A minibinder against a Gemmatimonadota gamma-glutamylcyclotransferase

A tryptophan in a loop of the target, gamma-glutamylcyclotransferase from a Gemmatimonadota bacterium, touches both the first strand and the helix of a 67-residue minibinder. That strand pairs with a target strand through backbone hydrogen bonds, while the helix lies across aromatic and aliphatic side chains nearby. All structures and binding effects described here are computed, not measured.

Target sequence: MMKPPVLYHGSQDKTSRLEPRPAGGVGPDGDQLTAVYATHLKNIAIAFSLPIRPIGEGCSFGLDLGIERPEDLNEYIEPRIDLEVGSLDLDRPGYVYVLPSDAFEPVDPWQWASSEPVEPVEVIEIDPKRYAHWIRDRRRPGFASP

Starting binder: MKKKVKLEDIRRAFVIAEKLKDGEYIHRVFIVDKDGEEYLSIYRMKKGFDQDSFEKVLKLALEELAE

Each step makes one or more replacements in the parent, the best binder so far.

The first step, Lys3Arg/Phe49Glu, ranks far lower than the starting design, and the model cannot place the variant reliably. Binder Lys3 has no steady target contact, whereas Phe49, in a loop, rests against target Cys59, Ser60 and Phe61. Putting a charge in that ring's place is the likelier cause, though the two replacements are not separated.

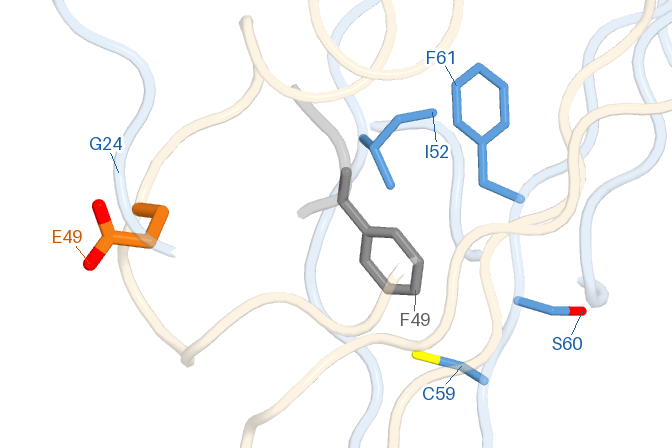
Phe49Glu, overlaid on the parent's pose near target Cys59, Ser60 and Phe61, with the old side chain gray, the new one orange and target residues blue. Only one of the repeated predictions is pictured each time, with dashes for its possible hydrogen bonds; the description keeps to bonds found in a majority of the models.

Gln51Asn makes the design far less likely to bind, by the model. From the binder helix, glutamine touches target His9 and Phe48 and hydrogen-bonds to the backbone of Gly10. Asparagine yields no dependable complex, perhaps because its amide falls one methylene short.

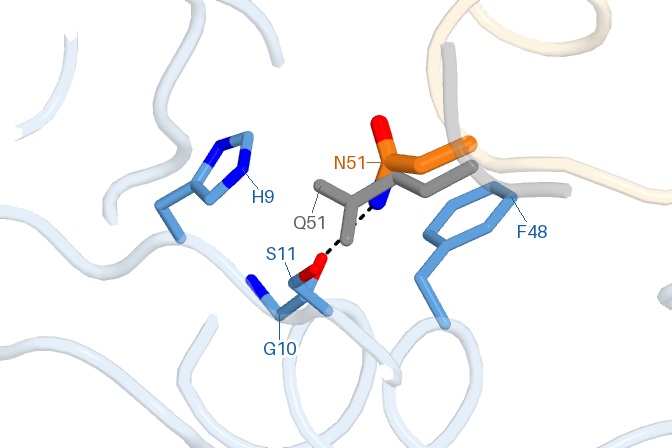
Gln51Asn beside target His9, Gly10 and Phe48.

Phe30Trp leaves the ranking about level, and the parent stays. The larger ring, on the binder's second strand, exchanges target Ala144 for Phe143, apparently an even trade.

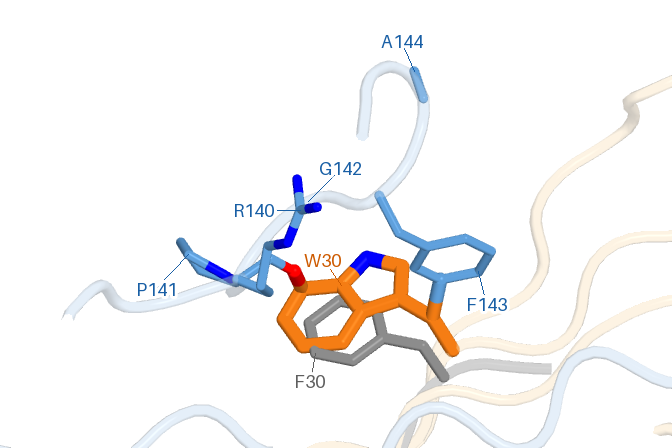
Phe30Trp with target Phe143 and Ala144.

Ala17Pro is computed to be unfavorable. The alanine, in the binder's first strand, pairs with the backbone of target Phe61; with proline, no reliable binding mode emerges. Proline lacks an amide hydrogen and restricts the backbone, which probably disrupts the pairing.

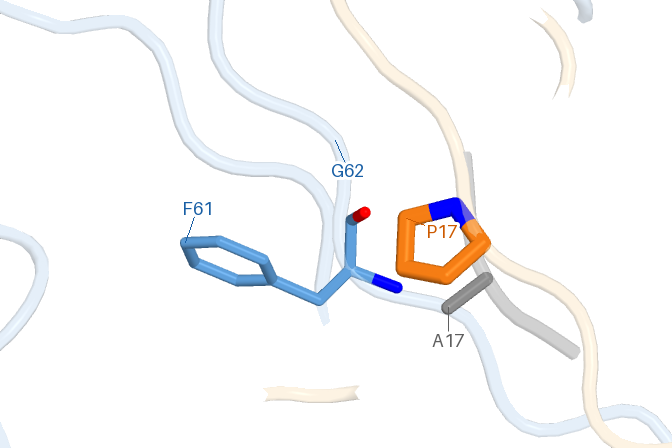
Ala17Pro opposite target Phe61 and Gly62.

Ala13Val outperforms the parent in silico and is carried forward. This first-strand position keeps its backbone bond to target Leu65 and its contact with Trp110, the loop tryptophan, while its other packing partner shifts from Leu65 to Ile67. Valine favors strands and offers more nonpolar surface, and either property may help.

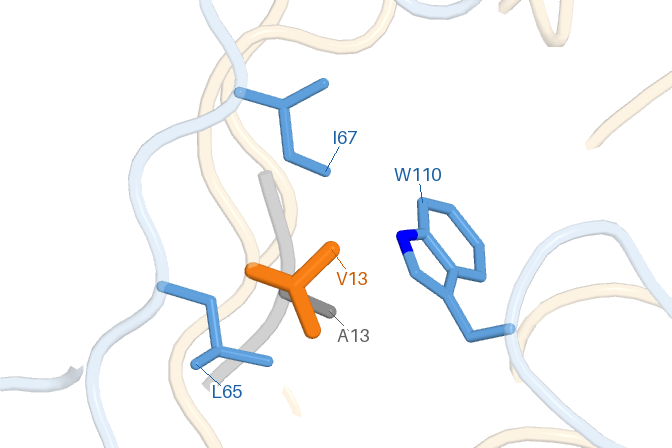
Ala13Val among target Leu65, Ile67 and Trp110.

Glu55Ile is predicted to destabilize the complex greatly. The glutamate, on the binder helix, lies against target Tyr37, Ala38 and Gln111. Isoleucine loses only Ala38 locally, but binder Lys46 also gives up its backbone bond to target Gly24. A branched side chain may fit poorly here and shift the binder.

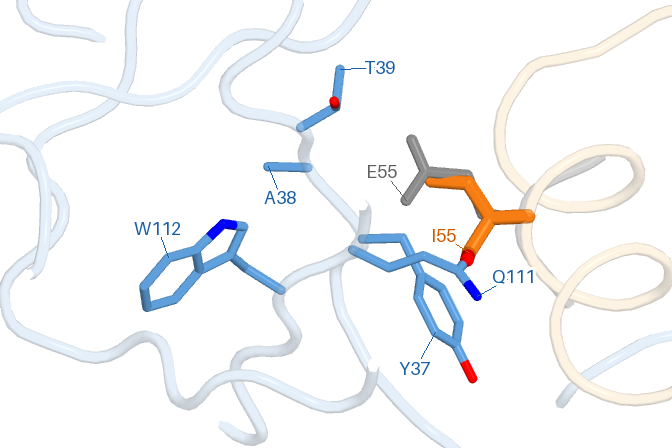
Glu55Ile near target Tyr37, Ala38 and Gln111.

With Val13Ser, the design ranks far lower. Serine still touches target Trp110 but loses the Ile67 contact and the backbone bond to Leu65, and binder Arg11 no longer pairs with target Ile67. The order of valine over alanine and serine suggests that a nonpolar, strand-forming residue holds this end of the strand in place.

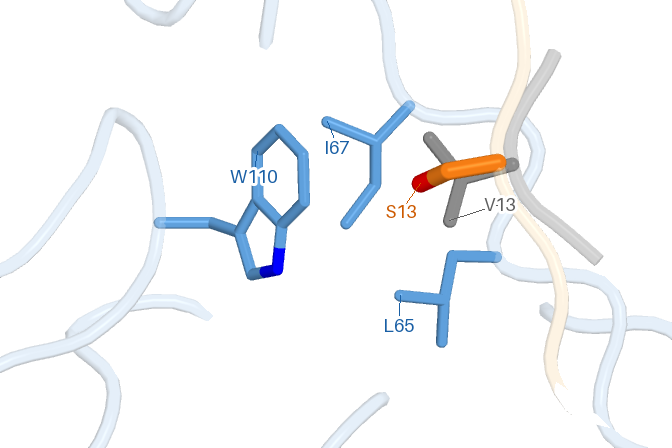
Val13Ser with target Leu65, Ile67 and Trp110.

Lys19Arg, at the other end of that strand, underperforms in silico. Both residues carry a positive charge and make the same backbone bonds to target Gly58 and Cys59, so the contacts leave the decline unexplained.

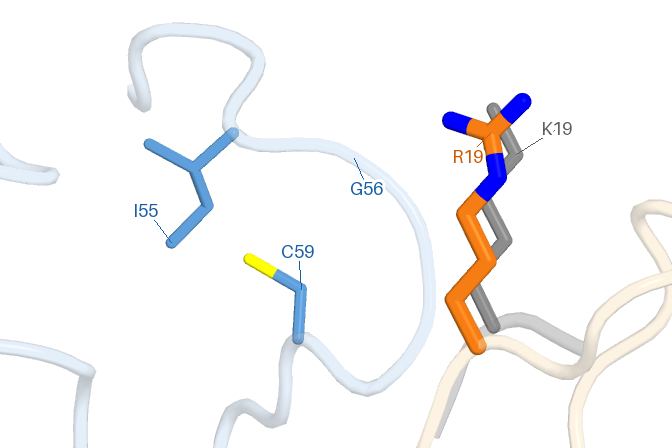
Lys19Arg beside target Ile55, Gly56 and Cys59.

Leu58His is computed to be strongly unfavorable. On the binder helix, leucine touches target Gln111; histidine instead meets Trp110 and hydrogen-bonds to Asp108. Meanwhile the backbone bond between binder Arg11 and target Ile67 disappears. The new polar bond plausibly fails to repay the costs of desolvating histidine and disturbing the strand.

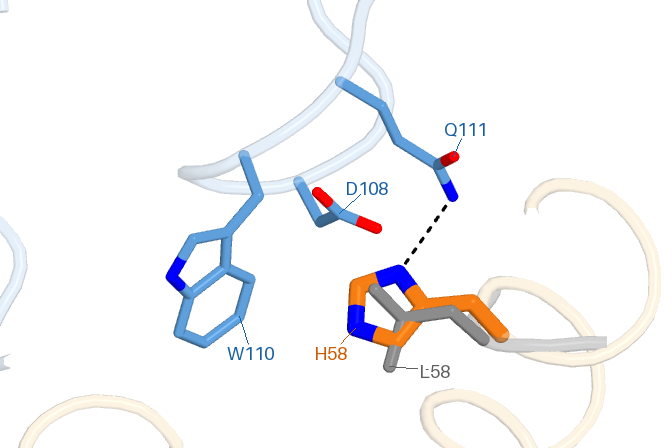
Leu58His among target Asp108, Trp110 and Gln111.

Glu8Asp makes no appreciable difference to the ranking and is not kept. In this binder loop, glutamate has no lasting partner and aspartate only grazes target Pro70, consistent with a peripheral position.

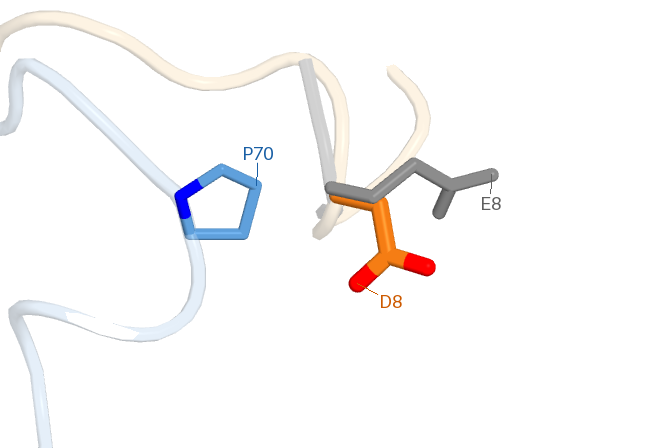
Glu8Asp near target Pro70.

Arg12Asn/Lys46Thr is less likely to bind, by the model. Binder Arg12, in the first strand, forms a salt bridge with target Asp64, which asparagine merely brushes. At loop position 46, threonine preserves lysine's backbone bond to target Gly24. The lost bridge is the most visible change, but this step cannot apportion the effect.

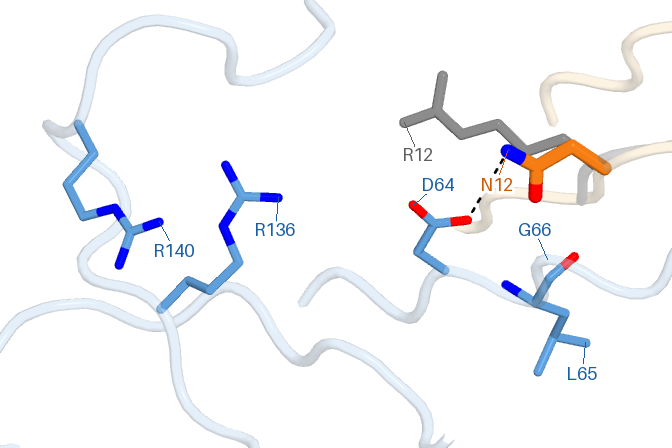
Arg12Asn with target Asp64, Gly66 and Arg136.

Arg12Tyr ranks lower than the parent. Tyrosine removes a positive charge from the vicinity of target Arg136, but makes only glancing contact with Asp64 and Gly66. Both neutral residues tried here forfeit the salt bridge, suggesting that its attraction outweighs the nearby repulsion.

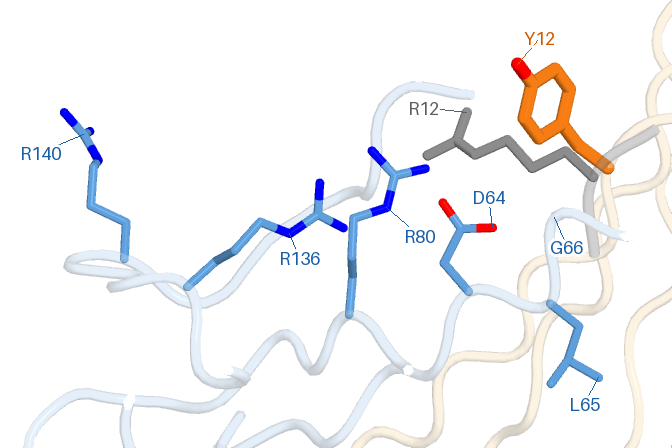
Arg12Tyr near target Asp64, Gly66 and Arg136.

Gln51Ile underperforms by a wide margin in silico, leaving no trustworthy arrangement of the complex. In this parent, the glutamine hydrogen-bonds to the backbones of target Tyr8 and Gly10 amid His9, Ala45 and Phe48. An isoleucine side chain cannot make those bonds. Taken with asparagine, it implies that the site needs both an amide and sufficient reach.

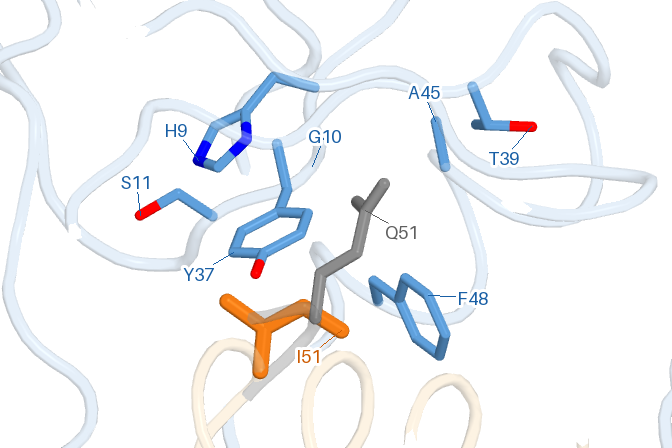
Gln51Ile among target His9, Gly10, Ala45 and Phe48.

Lys46Thr alone is predicted to destabilize the complex. Threonine retains the backbone pairing with target Gly24 and even adds a hydrogen bond there, but binder Phe49 loses touch with target Ile52 and Cys59. The cost may therefore be indirect. It also means that the earlier paired result cannot be assigned to Arg12Asn alone.

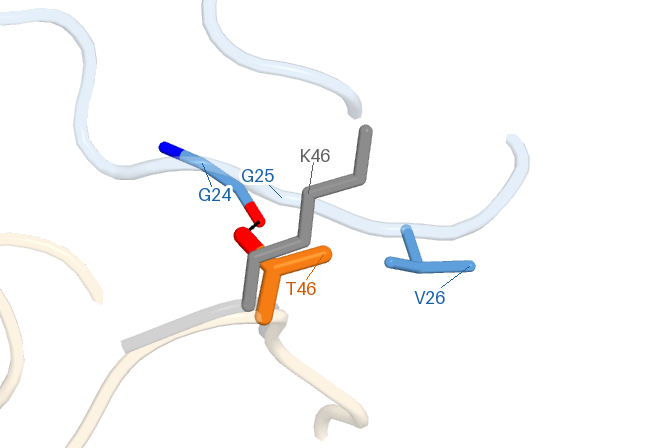
Lys46Thr alongside target Gly24, Gly25 and Val26.

Phe14Arg/Lys56Glu is computed to be favorable and becomes the parent. On the first strand, phenylalanine spreads over target Gly62, Leu63, Asp64, Asp82 and Phe143; arginine keeps Asp64 and forms a salt bridge with Asp82, despite the nearby Arg136. On the helix, lysine bonds to the backbones of target Arg21 and Pro22 and touches Ala23, Leu33 and Tyr37, of which glutamate keeps only Ala23. Matching arginine to an acidic patch is a plausible explanation, although neither replacement is tested alone.

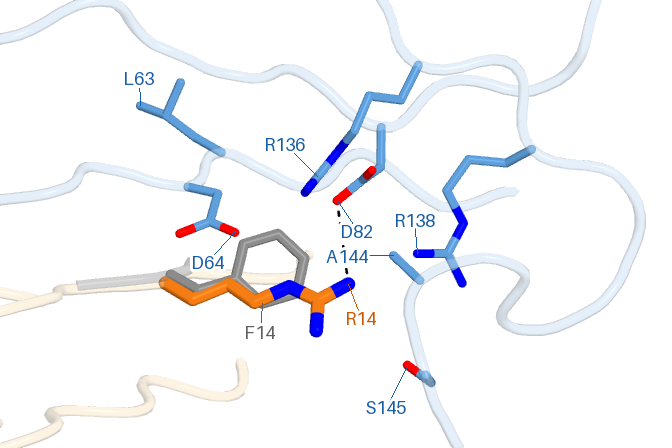
Phe14Arg with target Asp64, Asp82 and Arg136.

Glu55Ala makes the design more likely to bind, by the model, and is retained. Alanine gives up the hydrogen bond to target Ala38 and the packing against Ala38 and Gln111, but keeps the Tyr37 contact and its own backbone bond to Gln111. Given isoleucine's result in an earlier parent, the benefit probably reflects small size and helix preference more than nonpolar character.

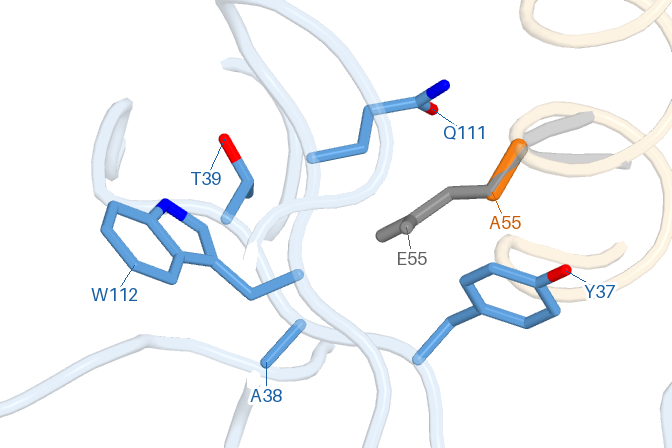
Glu55Ala beside target Tyr37, Ala38 and Gln111.

The best design of the series carries Ala13Val/Phe14Arg/Glu55Ala/Lys56Glu. It ranks far higher than the start, and its interface is predicted with confidence.

Final binder: MKKKVKLEDIRRVRVIAEKLKDGEYIHRVFIVDKDGEEYLSIYRMKKGFDQDSFAEVLKLALEELAE

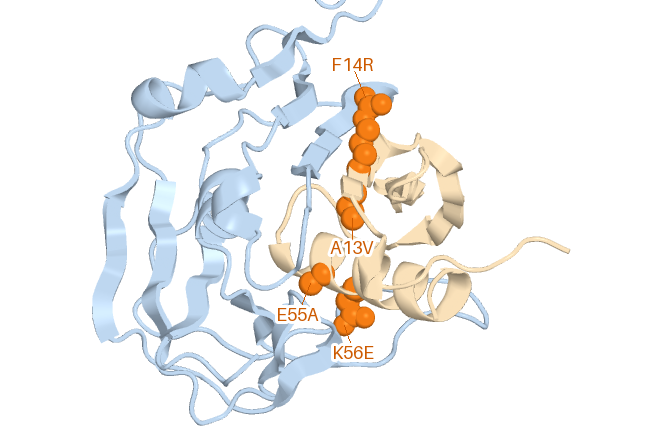
The final complex, with the target pale blue, the binder pale orange and the side chains that differ from the start as orange spheres.

Against this target, the predictions favor a binder strand, from position 11 to 19, whose backbone pairs with the target between Gly58 and Ile67. Along it they prefer valine at 13, lysine over arginine at 19, and arginine at 12 facing target Asp64. Arginine at 14, facing target Asp82, is supported only together with glutamate at 56.

Beyond the strand, they favor glutamine at binder position 51 to reach the target backbone, a small residue at 55 against target Tyr37, leucine at 58 beside target Trp110, lysine at 46 and, less certainly, an aromatic ring at 49. They argue against proline in the paired strand, polar side chains at 13 or 58, a neutral residue at 12, branched bulk at 55, and shortening or removing the amide side chain at 51.